# Mutations in a minibinder against an excisionase-family protein

The site considered here asks a binder to deal with two kinds of chemistry in a small space. Its mostly helical surface sets leucines and aromatic rings beside acidic side chains and exposed backbone groups. Covering the nonpolar part releases water, but covering the polar part carries a cost unless its groups find new partners.

The target is an excisionase-family DNA binding domain-containing protein from Sulfobacillus thermosulfidooxidans, and the binder is a helical miniprotein of 79 residues. Nothing is measured in a laboratory: every structure and every effect is a computed prediction.

Target sequence: MANTTKDYYTVTDVAELLAISPDTVRRLLANGQMPGVKISPRIWRIPVAAFQTWLTDRGNQEGKAL

Starting design: MSEEERLRAELDRKLAEFQRLARISVENGIPSSRIERVYDFISSLVARAKTLGQLRQYIRLADANLAKFRREIARALAA

The predicted pose of the binder on its target:
């Protein structure tokens, strides 16, 4: 499992990191546009590694390699 | 100066601004943990950046968070 770092983010964590609303995060998760696992009817978990890959893939689509 | 060098210099300045806002928060008794968390997050993204598009994305992310934290600090200081 994780060491002292998180294995997953919550909706609130992602909303803060991206400076967007929790509702926007939930919509992205529900639509499959952001990686996540629904562990109960109201609770999402966003795996940290998958989230970082998702973010970097969006940047790759926007620009040239360094 | 190359475009990569320019973008990285800009990100360095924005990361320093997160640190400045965190110091201001601490000096005024305002919790700084959210600022520090975003700083760490963006720093790690920048360290792994492989494209100019990623650097531009991280600038936008930094600016959005800096604008948010500046407003929050300003409100807390006015209260």

Each step mutates the running best, initially the starting design, and is compared with it.

## Step 1: T51Y

Binder Thr51, in the loop before helix 3, only grazes target Gly59, Asn60, Gly63, Lys64 and Leu66. T51Y is expected to leave the strength of the complex about unchanged and is not carried forward.

The tyrosine lies against target Asn60, Lys64 and Ala65, while binder Gln54 loses its hydrogen bond to target Asn60. The gain and the loss may cancel.

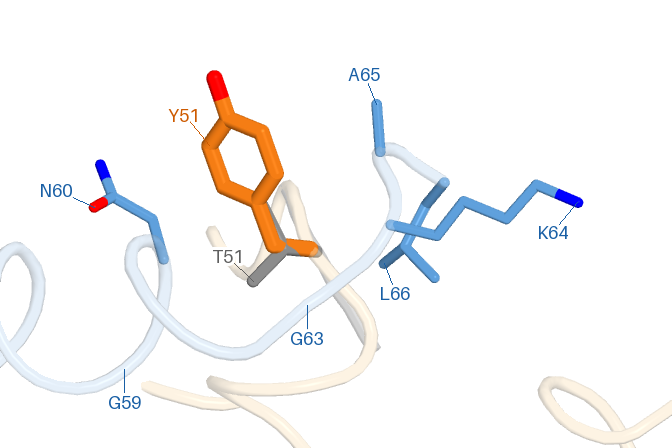
T51Y near target Asn60, Lys64 and Ala65, with the old side chain in gray, the new one in orange and target residues in blue. Dashes in these pictures mark polar contacts in a single prediction; the text counts only contacts that most of the models share.

## Step 2: A49R

Binder Ala49, in the same loop, makes slight contact with target Leu66. With A49R, the predicted hold on the target loosens sharply, and alanine stays.

The variant cannot be placed reliably on the target. A long, charged side chain may suit this loop poorly, but there are no contacts to confirm it.

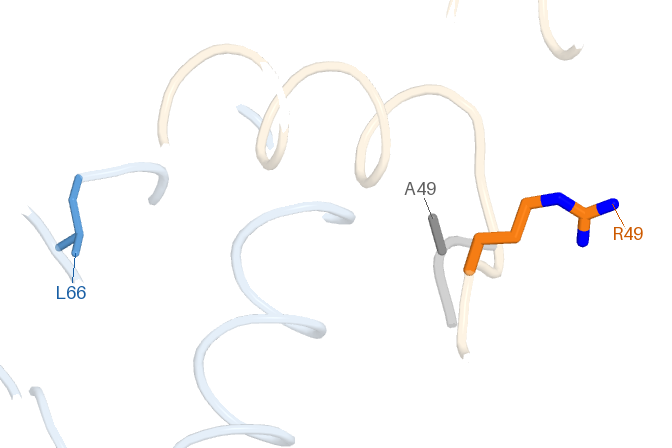
A49R beside target Leu66.

## Step 3: Q57R

Binder Gln57, on helix 3, hydrogen-bonds to the backbone of target Leu55. Computed against the running best, Q57R is strongly negative for binding and is discarded.

No dependable arrangement of the complex emerges. One possibility is that arginine gives up the hydrogen bond and brings a charge into partly nonpolar surroundings, near target Arg58.

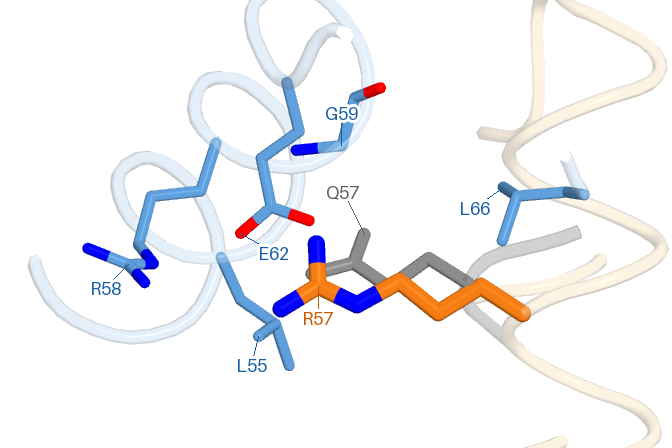
Q57R with target Leu55, Arg58, Gly59, Glu62 and Leu66.

## Step 4: L52A

Binder Leu52, at the start of helix 3, rests against target Leu66 and shares a backbone-to-backbone hydrogen bond with target Lys64. The computed result for L52A is weaker binding, so leucine is retained.

Alanine has no persistent contact with the target. Since it could in principle make the same backbone bond, the leucine side chain probably helps hold the target's tail in place.

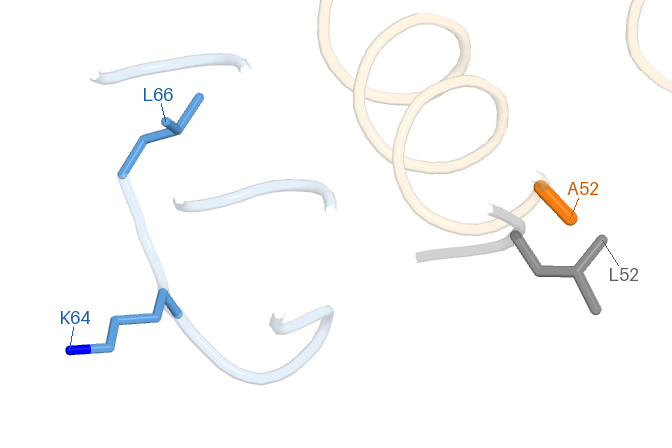
L52A beside target Lys64 and Leu66.

## Step 5: Q57L

Leucine replaces binder Gln57, removing the amide that bonds to the backbone of target Leu55. The predicted verdict on Q57L is stabilizing for binding, and the variant becomes the running best.

Leu57 settles against target Leu55, Arg58 and Gly59. Glycine leaves room on a helix surface, and nonpolar packing there appears to be worth more than the hydrogen bond.

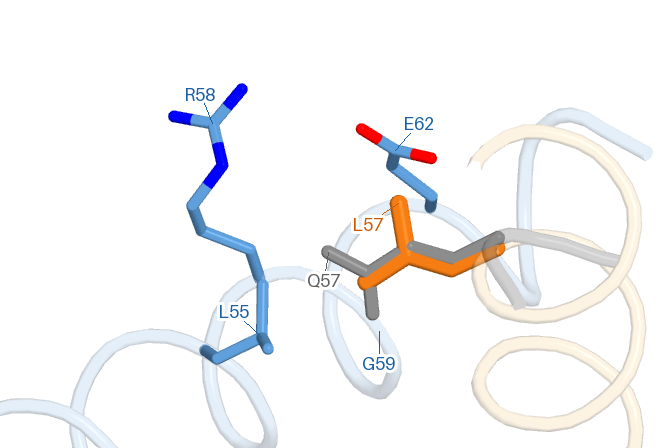
Q57L with target Leu55, Arg58, Gly59 and Glu62.

## Step 6: R34D

Binder Arg34, on helix 2, lies along target Glu16 and forms a salt bridge with it. R34D is expected to weaken the complex and is not kept.

Aspartate puts a negative charge close to that glutamate. The exchange of attraction for repulsion is the likely cause.

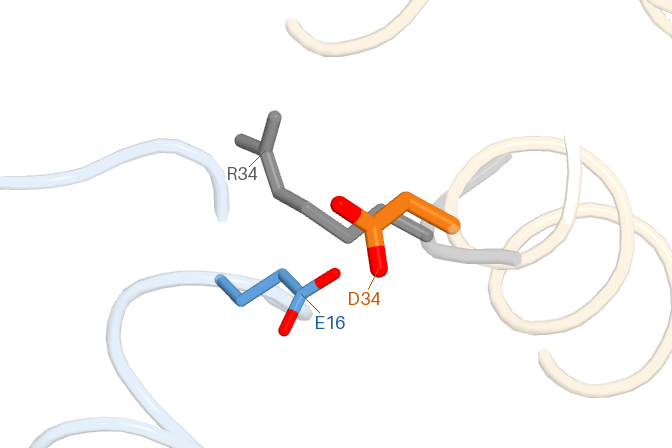
R34D beside target Glu16.

## Step 7: N65R

Binder Asn65, on helix 3, hydrogen-bonds to the backbone of target Leu17. With N65R, the modelled grip on the target becomes far looser, and asparagine stays.

Arginine touches target Glu16 and Ala19, pairing with the glutamate's charge and bonding to its backbone. These contacts look favorable and do not explain the result. The short amide's bond to target Leu17 may simply be hard to replace.

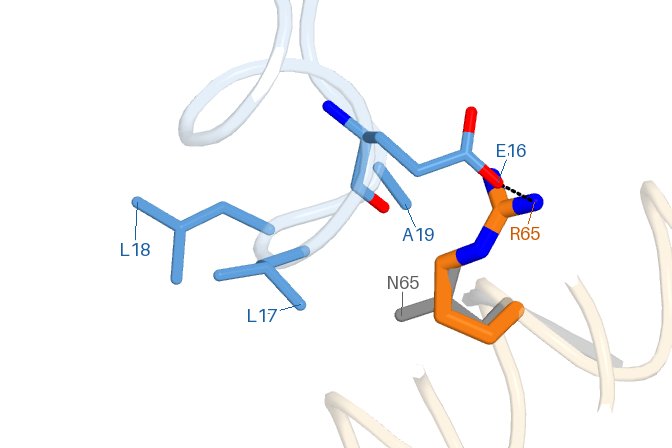
N65R with target Glu16, Leu17, Leu18 and Ala19.

## Step 8: L61W

Binder Leu61, on helix 3, makes nonpolar contact with target Leu18. Relative to the running best, L61W is computed to be highly unfavorable for binding and is dropped.

The binder's position on the target becomes uncertain. The indole ring is plausibly too large for the space between the helices.

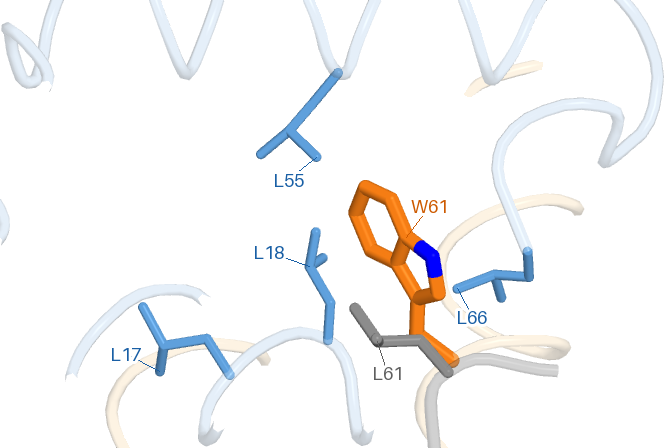
L61W with target Leu17, Leu18, Leu55 and Leu66.

## Step 9: L57S

Binder Leu57 covers target Leu55, Arg58 and Gly59. For L57S, the computation gives much weaker binding, so leucine remains.

Serine only brushes target Gly59 and Glu62. It is probably too short and polar to cover the same patch.

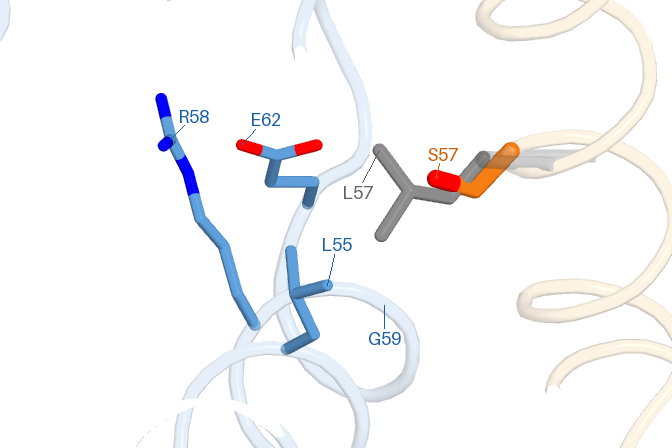
L57S with target Leu55, Arg58, Gly59 and Glu62.

## Step 10: L61I

Binder Leu61, which touches target Leu18, is exchanged for its isomer isoleucine. L61I is predicted to stabilize binding and joins Q57L in the running best.

Ile61 reaches target Leu55 as well as Leu18, and binder Phe41 gains contact with target Leu18. Branching nearer the backbone seems to improve the fit without the bulk of tryptophan.

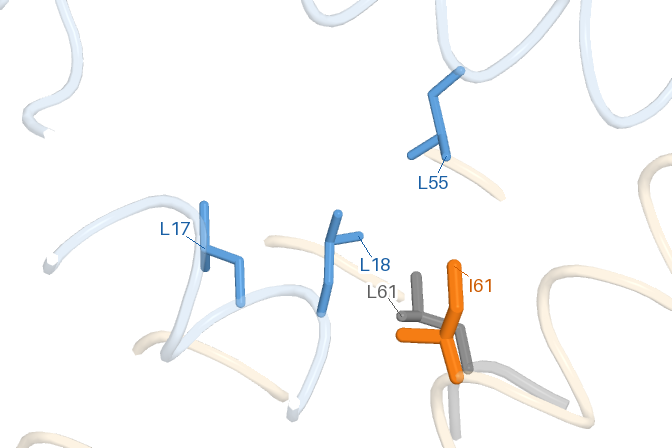
L61I with target Leu17, Leu18 and Leu55.

## Step 11: L57S

With Ile61 now in the binder, its Leu57 still sits against target Leu55, Arg58 and Gly59. In this background, L57S is expected to weaken the complex greatly and is again rejected.

Serine makes no lasting target contact. Binder Gln54 gains packing against target Thr56, but binder Ile61 loses target Leu55, suggesting that binder positions 57 and 61 support each other.

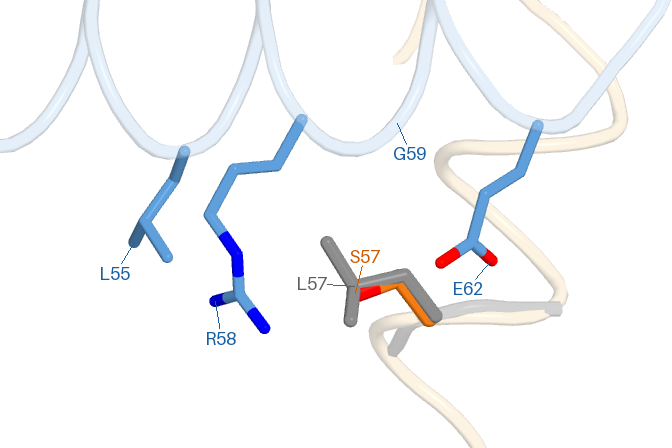
L57S beside target Leu55, Arg58, Gly59 and Glu62.

## Step 12: L57Q

The starting glutamine returns in place of binder Leu57, which contacts target Leu55, Arg58 and Gly59. With L57Q, the predicted hold loosens, and the reversion is not adopted.

Glutamine touches only target Leu55, without its original hydrogen bond. This partial coverage may explain why it costs less than serine.

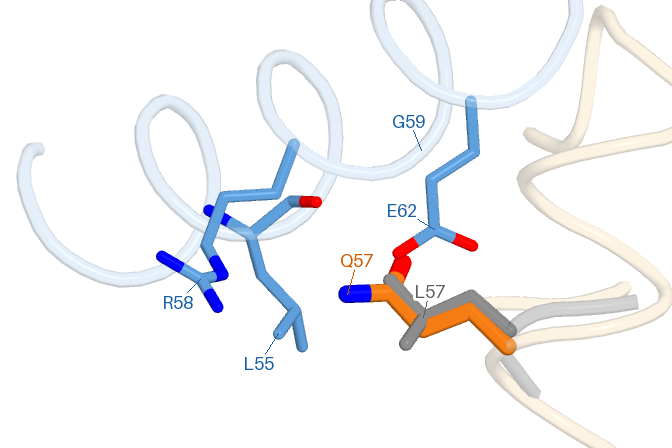
L57Q with target Leu55, Arg58, Gly59 and Glu62.

## Step 13: N65K

Lysine replaces binder Asn65, the hydrogen-bond partner of the target's Leu17 backbone. Computed against the running best, N65K is strongly negative for binding and is discarded.

The variant has no trustworthy bound structure. Together with N65R, this suggests that long, positive side chains cannot stand in for the compact amide, even with target Glu16 nearby.

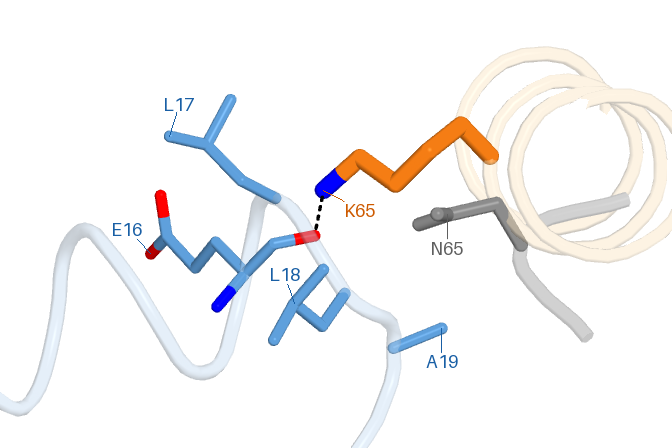
N65K with target Glu16, Leu17, Leu18 and Ala19.

## Step 14: R37F

In the running best, binder Arg37 on helix 2 forms a salt bridge with target Asp13 and leans on target Leu17. The computed result for R37F is tighter binding, and it is carried forward with Q57L and L61I.

The ring contacts target Tyr9, Asp13 and Leu17. Binder Val38 now meets target Glu16 and Leu17, and binder Phe69 meets target Glu16, although binder Phe41 loses target Leu18. Broader packing around target Leu17 probably outweighs the salt bridge.

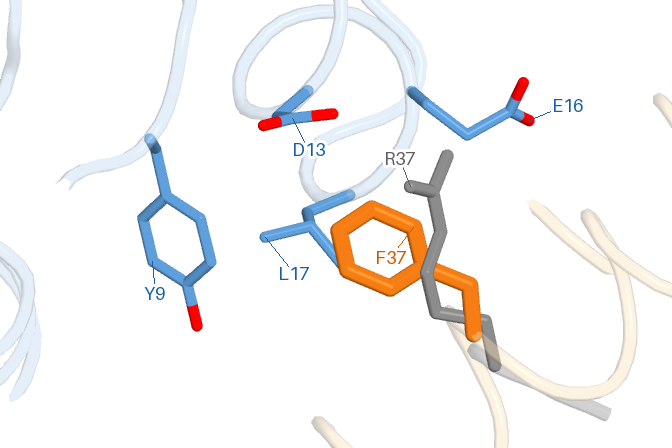
R37F with target Tyr9, Asp13, Glu16 and Leu17.

## Step 15: F41L

Binder Phe41, on helix 2, nestles among target Leu17, Phe51 and Leu55. The predicted verdict on F41L is severely destabilizing for binding, so phenylalanine stays.

No convincing placement of the binder remains. Leucine is also nonpolar, so the ring's size and flat shape are probably what allow it to span this cluster.

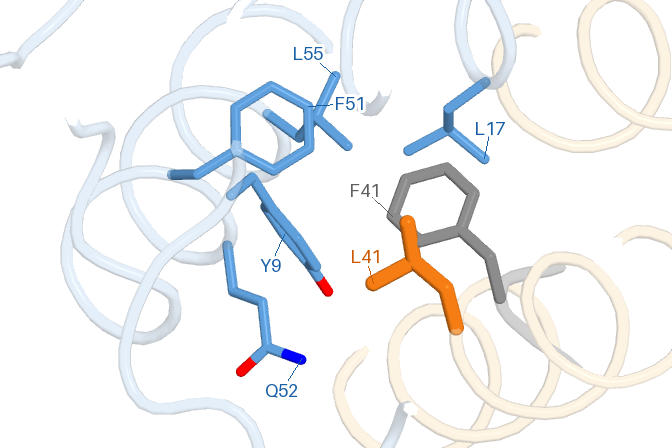
F41L with target Tyr9, Leu17, Phe51, Gln52 and Leu55.

## Step 16: K68Y

Binder Lys68, on helix 3, forms a salt bridge with target Glu16 and a hydrogen bond to its backbone. K68Y is expected to weaken the complex by a large margin and is not kept.

Tyrosine finds no stable partner on the target. Target Glu16 also loses its salt bridge to binder Arg34 and its packing with binder Val38 and Phe69. The lysine appears to anchor this whole group of contacts.

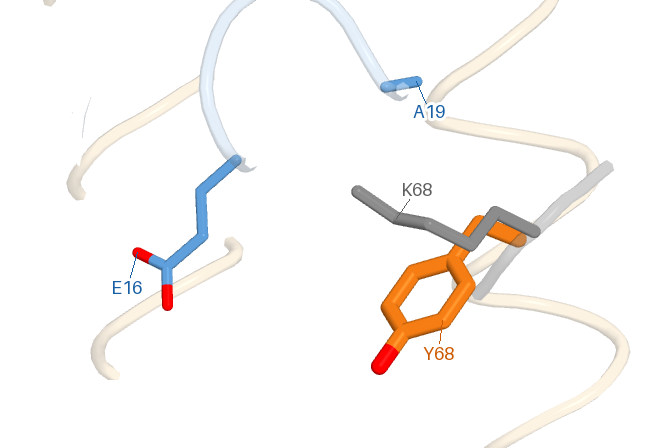
K68Y beside target Glu16 and Ala19.

## Step 17: F69R

Binder Phe69, on helix 3, rests against target Glu16. With F69R, the modelled hold on the target slackens, and phenylalanine is retained.

Arginine keeps the contact and adds a salt bridge. Meanwhile, the hydrogen bond to the target's Glu16 backbone passes from binder Lys68 to binder Asn65. The contacts give no clear cause, though another positive charge may compete with those already present.

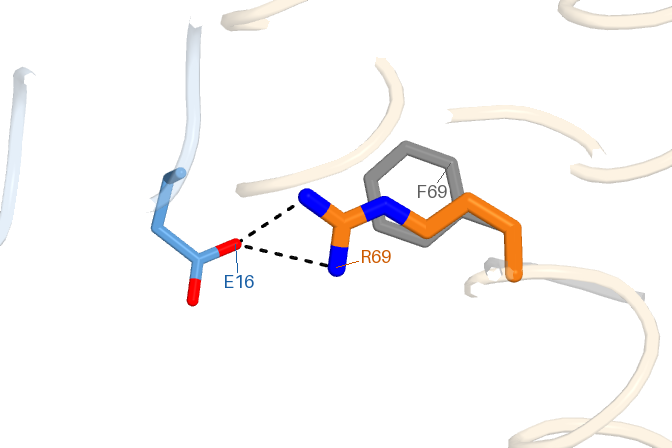
F69R beside target Glu16.

## Step 18: R34Y

Tyrosine replaces binder Arg34, which both touches target Glu16 and pairs with its charge. Compared with the running best, R34Y is computed to be very unfavorable for binding and is dropped.

The ring still touches target Glu16, but the salt bridge is gone, and binder Val38 and Phe69 lose contact with that glutamate. Both this result and R34D are consistent with a need for positive charge here. Disturbed packing may add to the cost of tyrosine, although the two mutations are made in different backgrounds.

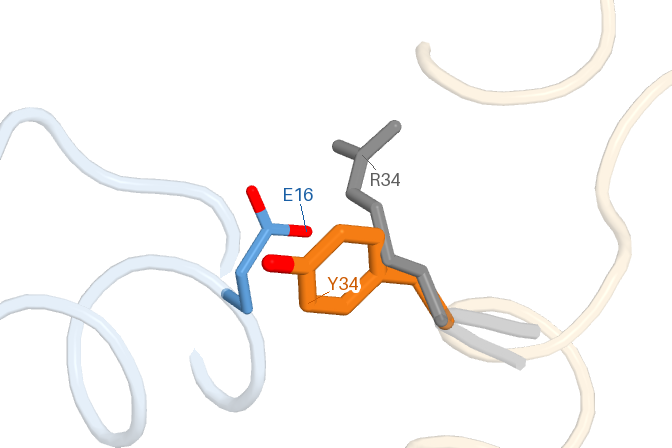
R34Y beside target Glu16.

## The design with R37F, Q57L and L61I

The best design overall carries R37F, Q57L and L61I. It is predicted to bind far better than the starting design, and its interface is modelled with confidence.

Final design: MSEEERLRAELDRKLAEFQRLARISVENGIPSSRIEFVYDFISSLVARAKTLGQLRLYIRIADANLAKFRREIARALAA

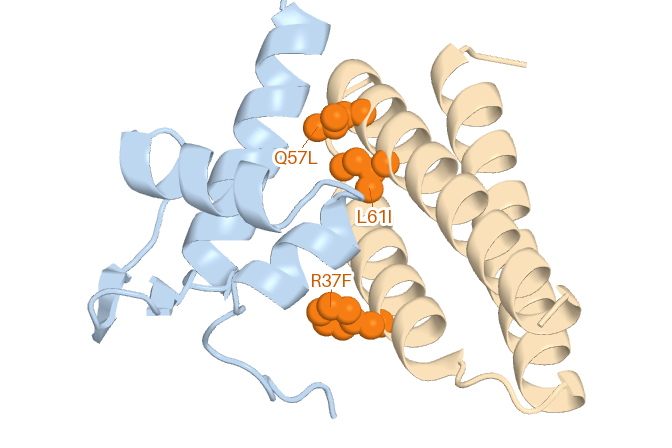
The whole final complex, with the target in pale blue, the binder in pale orange and the side chains that differ from the start as orange spheres.

## What the target wants from a binder

The predictions favor closely fitted nonpolar side chains over the patch around target Leu17, Leu18, Phe51 and Leu55. On binder helix 2, this means phenylalanine at positions 37 and 41, supported by Val38 and Leu45. On helix 3, it means leucine at 57 and isoleucine at 61. Binder Leu52 is preferred to alanine in the starting design, although it is not among the final design's main contacts.

At the polar edge, the predictions favor the positive charges of binder Arg34 and Lys68 around target Glu16, with binder Phe69 alongside and the short amide of binder Asn65 bonded to the target's Leu17 backbone. Binder Arg48, Gln54 and Arg60 add polar contacts with target Gln52, Asn60 and Glu62, respectively, but no mutation tests them directly.

The predictions disfavor polar or charged residues at binder position 57, a smaller side chain at 41, tryptophan at 61, long positive side chains at 65, arginine at 49 or 69, and loss of the positive charge at 34 or 68. A new salt bridge does not by itself improve predicted binding here; each retained mutation instead extends the packing of a nonpolar side chain against the target.